Designing a minibinder for a type-4 uracil-DNA glycosylase

The target is the type-4 uracil-DNA glycosylase of a Bacillota bacterium.

Target sequence: MNDRIFFEKWIKWNGLEYSPLKRISSQDGSEAWKDLQNEVSCCRACLYGAERLHTVFGEGATNARLVFVGEGPGREEDESGRPFVGRAGRLLRKILEETGIDPSYIYIANIVKCRPFNNENPREEAVRACLPFLERQLMLLSPRLIVALGKVPGTILSGEKGIRITREHGRVTRHGKFPLLLTFHPSFLIRPNGASFIPAFKEDLLKALDYIC

Starting binder sequence: NELTKEEYEELLLQYGHKINEGQSEGFSKRYEELKKKGISEEDKKKAIDMLEKLSSLAFDTFYLVYNLEFEKAKKKFEEAKKAKEELDNYMKSL

The two are predicted to dock like this:
């Protein structure tokens, strides 16, 4: 089956009418970014939408070369609407500074934009509902490297099963056209049993630094 | 005739959110309806297992399309269509 024919059938199977691509060149990238921000801020498409305080769109430079992807917002992120502002997020930002990664080249986002119940790992249905927002962000940002922070984003973005981050951190795989670096989630690194991996995490970030140049 | 990678990415910007929203909303609603349905726990568990299989296949297809992995996506899509037909037939039998 031809790829175009498949794509059209897949659209129709999902209940949508397929029409030929219309010219979108009349809309610049900053307008598309604003539209996406507005869509996310109002979204109630998954089970987490009812109880979240704020969606957490992401934060950083729109010309970012590195995109860091975590699982989803925690309590402090939900309250502020900003990603990675809690304990784990403060460690991430500290290590980025210590590693010499220029914050003007990074963007930070999550697989899901709404806080999961009791900070659980995002449920599959929430990931399905929310992942297209991240995909649209990645297409608009067009980063040189995606950094998956932990097993959850690593598994989702790579499509690989059975990832063991303690053994596979630092490995570069792919998410579509983008290189994808697998590494630890900072929430693991703040625990006693994870803190010994902080040097390994820094080595992984040094590898990411090679993509900035 | 054939679309470029850039043209597929444009189409995914147009359609991707709506497809994902529709899938997630539909699966979540069906899951809650099955939990409340007045059928035996055995039949309910079987229907939920079939729904979870369908949702997993639909998600995998969506992911593969978004990554432009069309050969893998085509195979996964056939599995999703079969799983949907099986679930629909089972639900009619209840």
């Amino acid at each position: 089956m031809n790829d175009r024919i498949f794509f059209e059938k897949w659209i129709k199977w999902n209940g949508l009418e397929y029409s030929p691509l219309k010219r979108i060149s009349s809309q610049d990238g900053s307008e598309a970014w604003k539209d996406l921000q507005n869509e996310v801020s109002c979204c109630r498409a998954c089970l987490y939408g009812a109880e979240r305080l704020h969606t957490v769109f992401g934060e950083g430079a729109t010309n970012a070369r590195l995109v860091f992807v975590g699982e989803g917002p925690g309590r402090e992120e939900d309250e502020s609407g900003r990603p990675f502002v809690g304990r784990a997020g403060r460690l991430l930002r500290k290590i980025l500074e210590e590693t010499g990664i220029d914050p003007s080249y990074i963007y930070i986002a999550n697989i899901v934009k709404c806080r999961p119940f009791n900070n659980e790992n995002p449920r599959e249905e929430a990931v399905r509902a929310c992942l297209p927002f991240l995909e649209r962000q990645l297409m608009l940002l067009s980063p040189r490297l995606i950094v998956a922070l932990g097993k959850v984003p690593g598994t989702i973005l790579s499509g690989e099963k059975g990832i063991r981050i303690t053994r596979e951190h630092g490995r570069v795989t792919r998410h579509g056209k983008f290189p994808l670096l697998l590494t630890f989630h900072p929430s693991f690194l703040i625990r006693p049993n994870g803190a010994s991996f902080i040097p390994a995490f820094k080595e992984d970030l040094l590898k990411a630094l090679d993509y900035i140049c | 005739n054939e679309l470029t990678k850039e043209e597929y990415e444009e189409l995914l910007l147009q359609y991707g959110h709506k497809i994902n929203e529709g899938q997630s909303e539909g699966f979540s609603k069906r899951y809650e309806e099955l939990k409340k349905k007045g059928i035996s726990e055995e039949d309910k568990k079987k229907a939920i297992d079939m729904l979870e299989k369908l949702s997993s296949l639909a998600f995998d297809t969506f992911y593969l399309v978004y990554n432009l992995e069309f050969e893998k996506a085509k195979k996964k899509f056939e599995e999703a269509k079969k799983a949907k037909e099986e679930l629909d037939n089972y639900m009619k039998s209840l």

All structures and binding outcomes here come from computational prediction, not from measurement.

1. What does F62->Y, in the binder's second helix, do to the starting design? Prediction: It ranks about the same, so the starting design remains the incumbent, the best so far. Tyrosine lies against target W10 and P132 just as phenylalanine did, and its hydroxyl finds no steady partner. Binder Y66 gains a hydrogen bond to the backbone of target E135, without evident benefit.

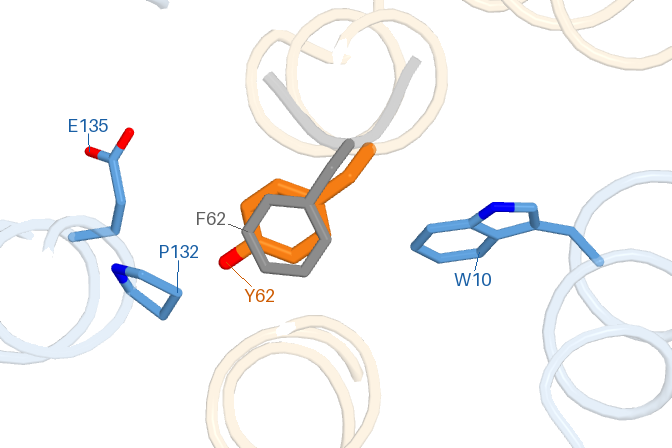
F62->Y beside target W10, P132 and E135, with the old side chain gray, the new one orange and target residues blue. These views use one predicted model apiece and draw its polar contacts as dashes; the discussion ignores those that don't recur across predictions.

2. How does T4->S, in the binder's opening loop, fare? Prediction: The ranking is essentially unchanged, and the incumbent stays. Neither residue touches the target steadily, so removing a methyl group probably matters little.

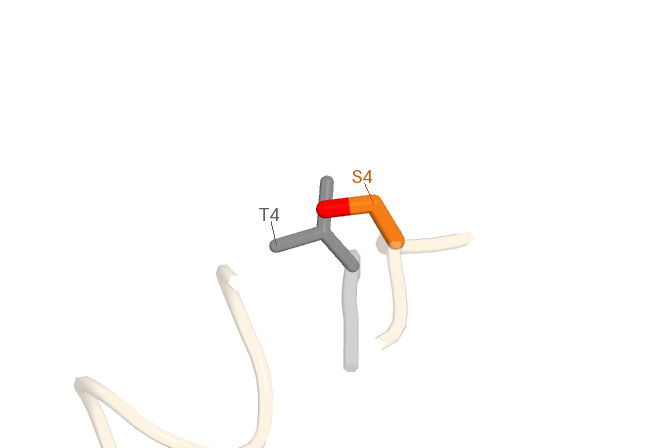
T4->S, with no target residue near enough to draw.

3. What follows from N1->Q + I19->F + F62->A, in the opening loop and first two helices? Prediction: The variant ranks level with the incumbent and is not kept. Binder Q1 preserves a backbone hydrogen bond to target R4. Binder F19 trades isoleucine's contacts with target W10, I11, N14 and L16 for P132, while A62 leaves P132 and only grazes W10. The new ring may make up for the deleted one.

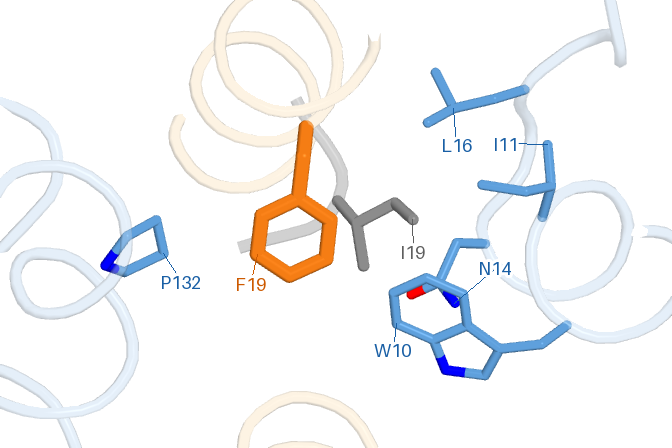
I19->F among target W10, I11, N14, L16 and P132.

4. How does Y15->E + N67->S, in the first and second helices, compare? Prediction: It is a poorer predicted binder and is dropped. Binder Y15 had rested on target I11 and Y18 and hydrogen-bonded to the backbone of E17 and S19, whereas binder N67 made only glancing contacts. The variant cannot be placed reliably. A negative charge replacing a packed ring might be responsible, but neither mutation is tested alone.

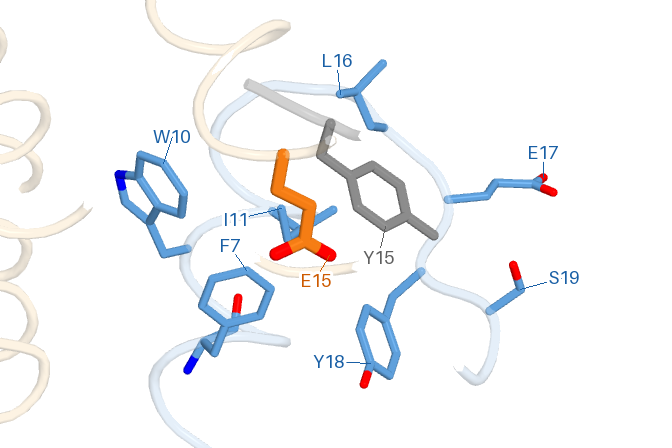
Y15->E laid onto the earlier pose, near target I11, E17, Y18 and S19.

5. What comes of Y8->K + K81->E, in the first and third helices? Prediction: The ranking hardly moves, and the incumbent holds. Binder K8 still packs against target D3 and F7, exchanging tyrosine's hydrogen bond to the R4 backbone for a salt bridge with D3. Binder position 81 touches target W13 with either charge, suggesting that the side chain's carbon stem supplies the contact.

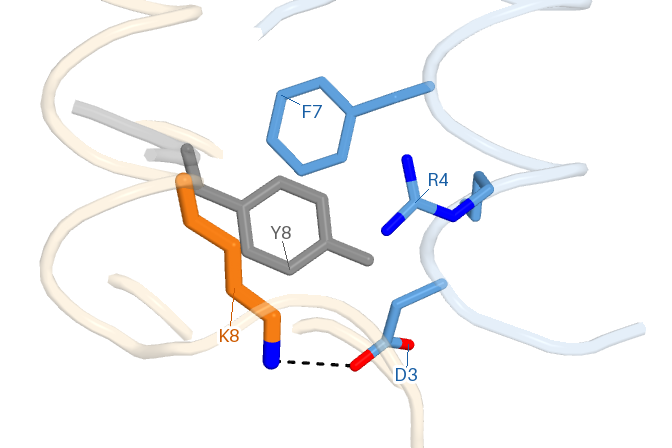
Y8->K beside target D3, R4 and F7.

6. Where does Q23->Y + Y63->R, in the first and second helices, rank? Prediction: It ranks far better and becomes the incumbent. Binder Y63 had leaned on target H175. Arginine instead packs on L131, forms a salt bridge with E135 and hydrogen-bonds to the I156 backbone. Binder Y23 loses glutamine's hydrogen bond to target N14 and only brushes the surface. A long, positive side chain meeting an acidic one is the likelier explanation, although the pair shares the credit.

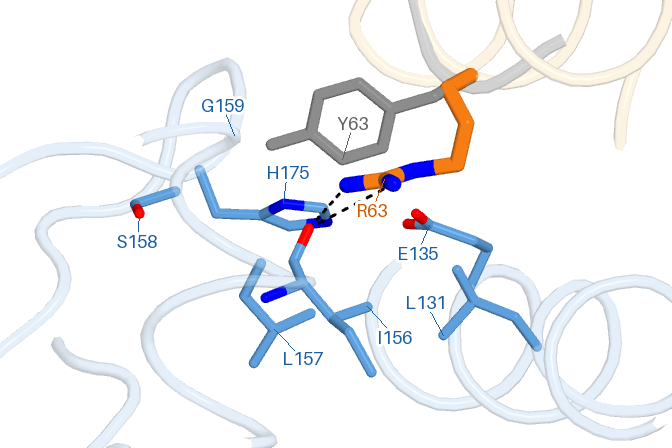
Y63->R with target L131, E135, I156 and H175.

7. What is the effect of Y15->Q + F59->K, in the first and second helices? Prediction: The result is a far poorer predicted binder, and it is discarded. Binder Q15 gives up tyrosine's packing and backbone hydrogen bonds, merely skimming target L16. Binder F59 had covered target R128 and L131, but lysine makes no lasting contact, and the pose shifts. A positive charge may be unwelcome beside R128, though either ring's loss could contribute.

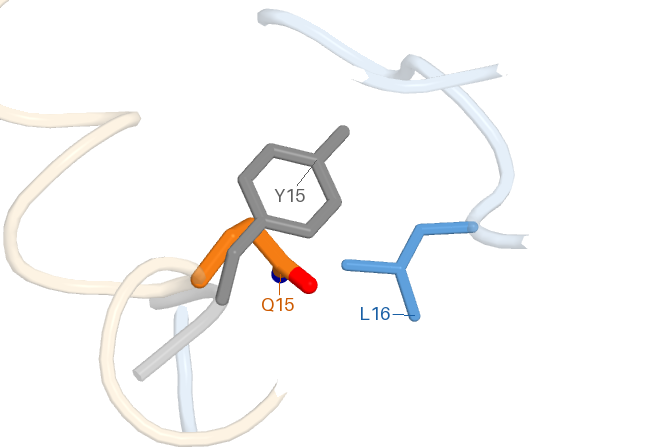
Y15->Q near target L16, with the old binder laid onto the new pose.

8. How does T4->S + D43->K + F62->Y, in the opening loop and second helix, turn out? Prediction: This is a better predicted binder, and all three mutations carry forward. Binder positions 4 and 43 have no steady target contact before or after. Binder Y62 leaves target P132, stays on W10 and now hydrogen-bonds to E135, while binder E7 gains a salt bridge with target R4. F62->Y alone was neutral in step 1, so any benefit from its hydroxyl appears to depend on the surrounding sequence.

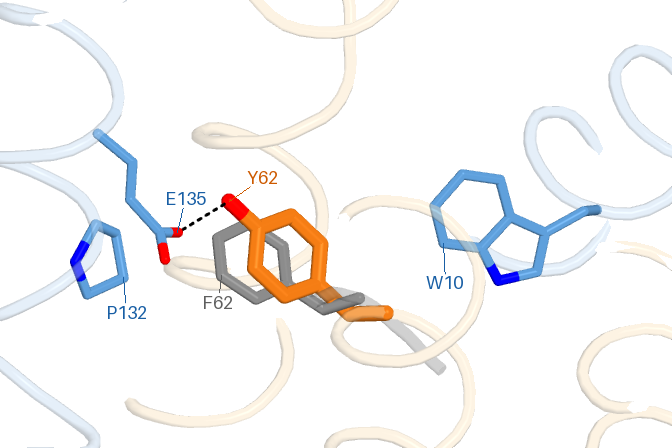
F62->Y with target W10, P132 and E135.

9. What happens with F59->Y + Y62->F, both in the second helix? Prediction: The design ranks far worse and is set aside. Binder Y59 keeps target R128 and adds L131. Binder F62 regains target P132 but has no hydroxyl for E135. The pose shifts, and binder E7 loses its salt bridge with target R4. The missing hydrogen bond plausibly matters, but the new hydroxyl at 59 may also have a cost.

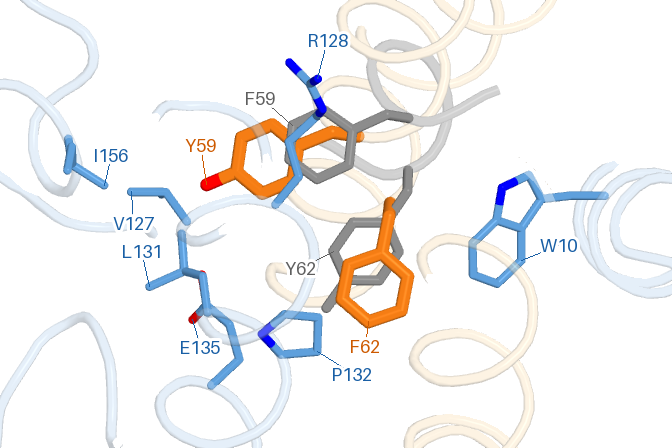
F59->Y + Y62->F among target W10, R128, L131, P132 and E135.

10. How does K18->I + R63->S + A73->V, spread over all three helices, perform? Prediction: It is a much poorer predicted binder, so the incumbent stands. Beforehand, binder K18 lightly touched target L16, binder R63 paired with target E135, and binder A73 sat against target F6. No dependable pose emerges for the variant. Serine is too short and uncharged to replace the salt bridge, a likely cause, although valine could also crowd F6.

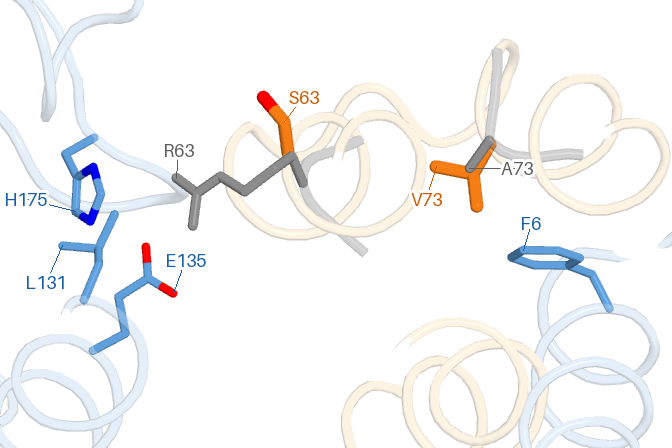
R63->S + A73->V laid onto the earlier pose, near target F6, L131, E135 and H175.

11. What results from E10->A + F59->Y + L68->F, in the first two helices and the loop after them? Prediction: The variant ranks worse and is not adopted. Binder A10 loses glutamate's packing on target R23 and scarcely reaches L21 and I24. Binder Y59 stays on target R128, and binder F68 adds target G176 to leucine's contact with K177. Elsewhere, binder E21 loses a salt bridge with target R136. The lost contacts may outweigh the gains, but no single mutation can be blamed.

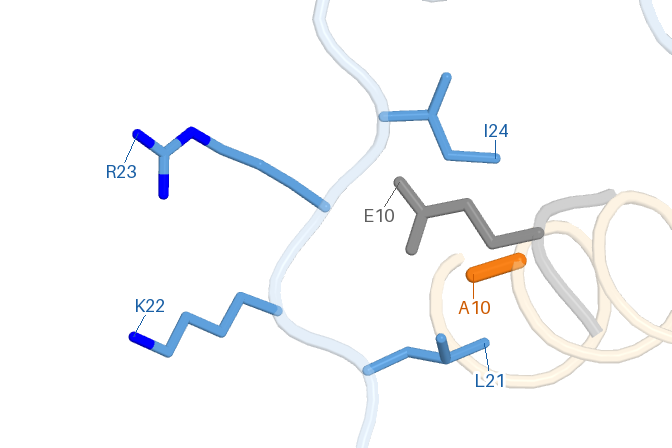
E10->A near target L21, K22, R23 and I24.

12. How does Y66->Q, in the second helix, measure up? Prediction: It ranks far worse, leaving the incumbent in place. Binder Y66 had nestled against target E135, M139, H175 and G176, with a hydrogen bond to H175. Glutamine makes only faint contact with E135 and M139, and the pose moves. This lone mutation suggests that the site needs a broad ring, for which hydrogen-bonding ability is no substitute.

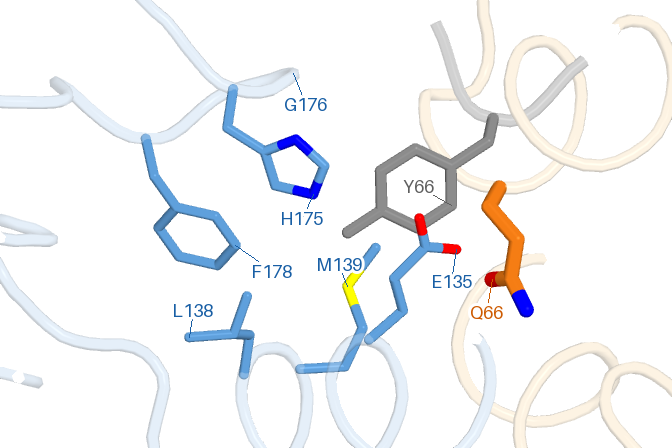
Y66->Q among target E135, M139, H175 and G176.

13. What does L3->I + E7->S + Q14->R, in the opening loop and first helix, bring? Prediction: It yields a poorer predicted binder and is rejected. Binder I3 keeps target F7 but trades R4 for D3. Binder S7 loses glutamate's salt bridge with target R4 and most of its contact with L21. Binder position 14 stays peripheral with either residue. The broken charge pair is a reasonable, unproven explanation.

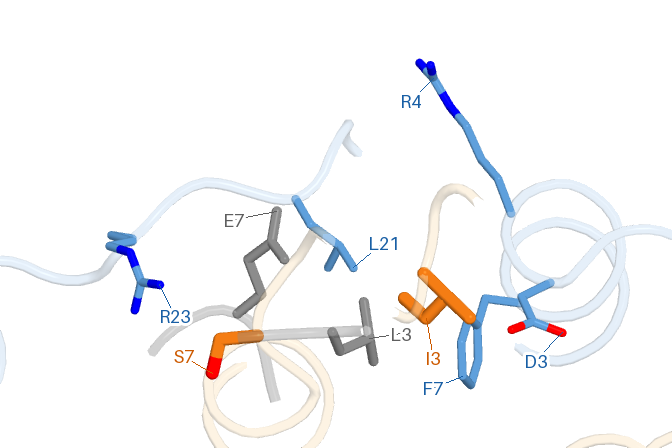
L3->I + E7->S near target D3, R4, F7 and L21, with the old binder laid onto the new pose.

14. Where does Y15->N + F59->Q, in the first and second helices, land? Prediction: Ranking far worse, it is not carried forward. Binder Y15 had packed on target I11 and Y18 and hydrogen-bonded to S19, while binder F59 lay against target R128. With amides at both positions, the model finds no trustworthy placement. As in step 7, two rings go together, so their contributions cannot be separated.

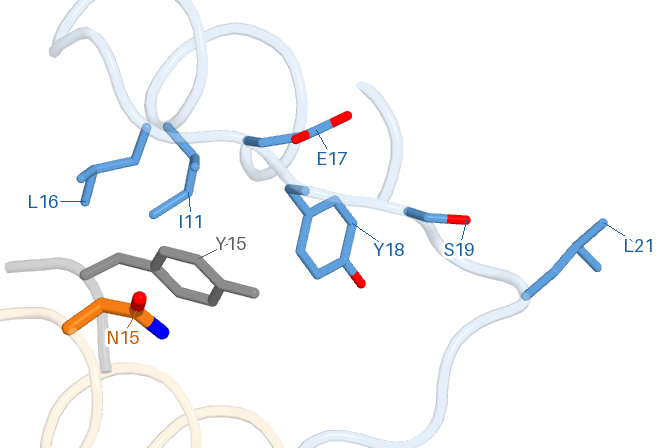
Y15->N near target I11, L16, Y18 and S19.

15. What is the outcome of E9->S, in the first helix? Prediction: The design ranks better and takes over as incumbent. Glutamate's hydrogen bond to target S142 gives way to serine packing against K177. The binder's opening segment rearranges, with N1 and Y8 regaining hydrogen bonds to target R4 while binder E7 loses its salt bridge there. The gain belongs to this mutation, but these exchanges do not clearly explain it.

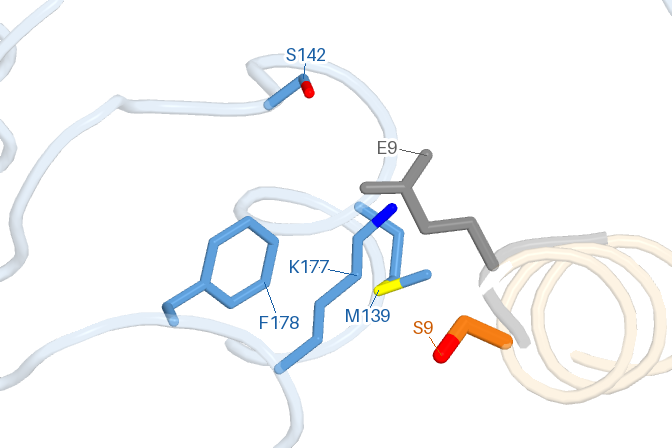
E9->S beside target M139, S142, K177 and F178.

16. How does F77->E, in the third helix, fare? Prediction: It is a far poorer predicted binder, and the incumbent remains. Binder F77 had packed among target F6, K9, W10 and W13. Glutamate still touches the aromatic residues but loses K9, and binder L54 and A58 come away from W13. A carboxylate is probably costly in this largely nonpolar patch, even where contact persists.

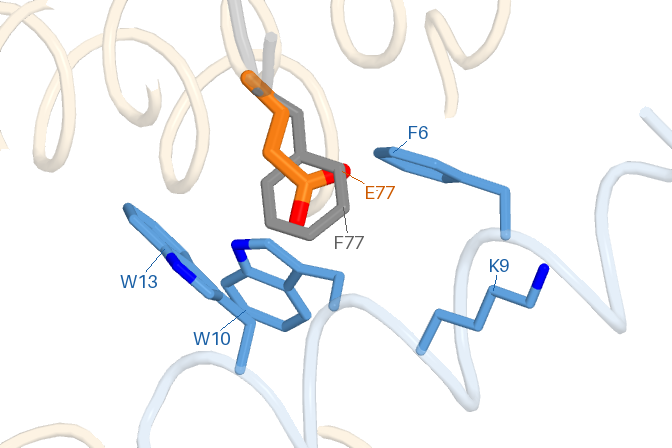
F77->E among target F6, K9, W10 and W13.

17. What comes of S9->E + Y15->Q + K81->Q, in the first and third helices? Prediction: The variant is a better predicted binder and becomes the incumbent. The pose shifts, and binder Q15 rests on target W10 instead of tyrosine's site around I11, L16, Y18 and S19. Binder E9 replaces serine's contact with target K177 by packing on M139 and hydrogen-bonding to S142. Binder Q81 stays on target W13. No mutation earns the credit alone, but the best residue at 9 may depend on the pose. Y15 proves replaceable here, which points suspicion toward the loss of F59 in steps 7 and 14.

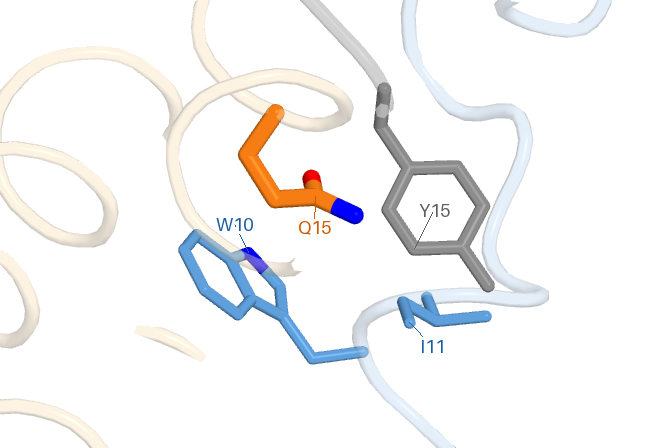
Y15->Q near target W10 and I11, with the old binder laid onto the new pose.

The design from step 17 is the overall best. It ranks far better than the start, has a confidently predicted interface and carries T4->S + Y15->Q + Q23->Y + D43->K + F62->Y + Y63->R + K81->Q.

Final binder sequence: NELSKEEYEELLLQQGHKINEGYSEGFSKRYEELKKKGISEEKKKKAIDMLEKLSSLAFDTYRLVYNLEFEKAKKKFEEAQKAKEELDNYMKSL

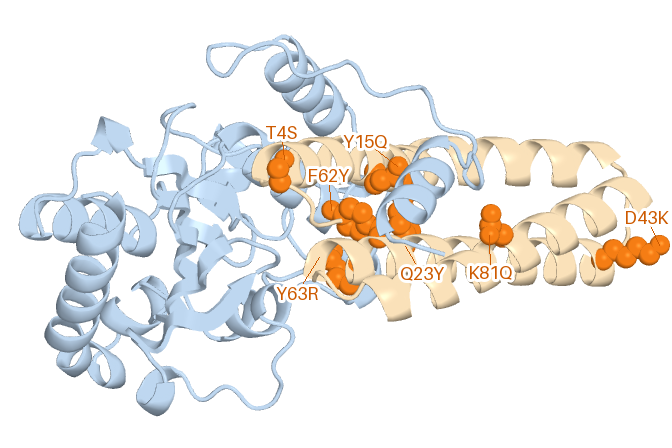
The final complex, with the target pale blue, the binder pale orange and side chains that differ from the start as orange spheres.

The predictions favor a binder that combines aromatic packing with polar contacts around target E135. The clearest evidence supports binder F77 against target F6, W10 and W13, and binder Y66 against target E135, M139, H175 and G176. A glutamate at 77 or a glutamine at 66 is enough to make a design rank far worse, so these are substitutions to avoid.

Combined mutations also support arginine at binder 63 and tyrosine at 62, giving target E135 a salt bridge and a hydrogen bond. Phenylalanine looks safest at binder 59, against target R128: every variant with lysine, glutamine or tyrosine there ranks worse, though each carries other mutations too. More tentatively, the predictions favor keeping glutamate at binder 7, facing target R4.

Binder positions 4 and 81 appear tolerant, while the preferences at 9 and 15 seem to vary with context. Above all, the predictions argue against stripping the rings from binder 59, 66 and 77 or removing the positive charge that faces target E135.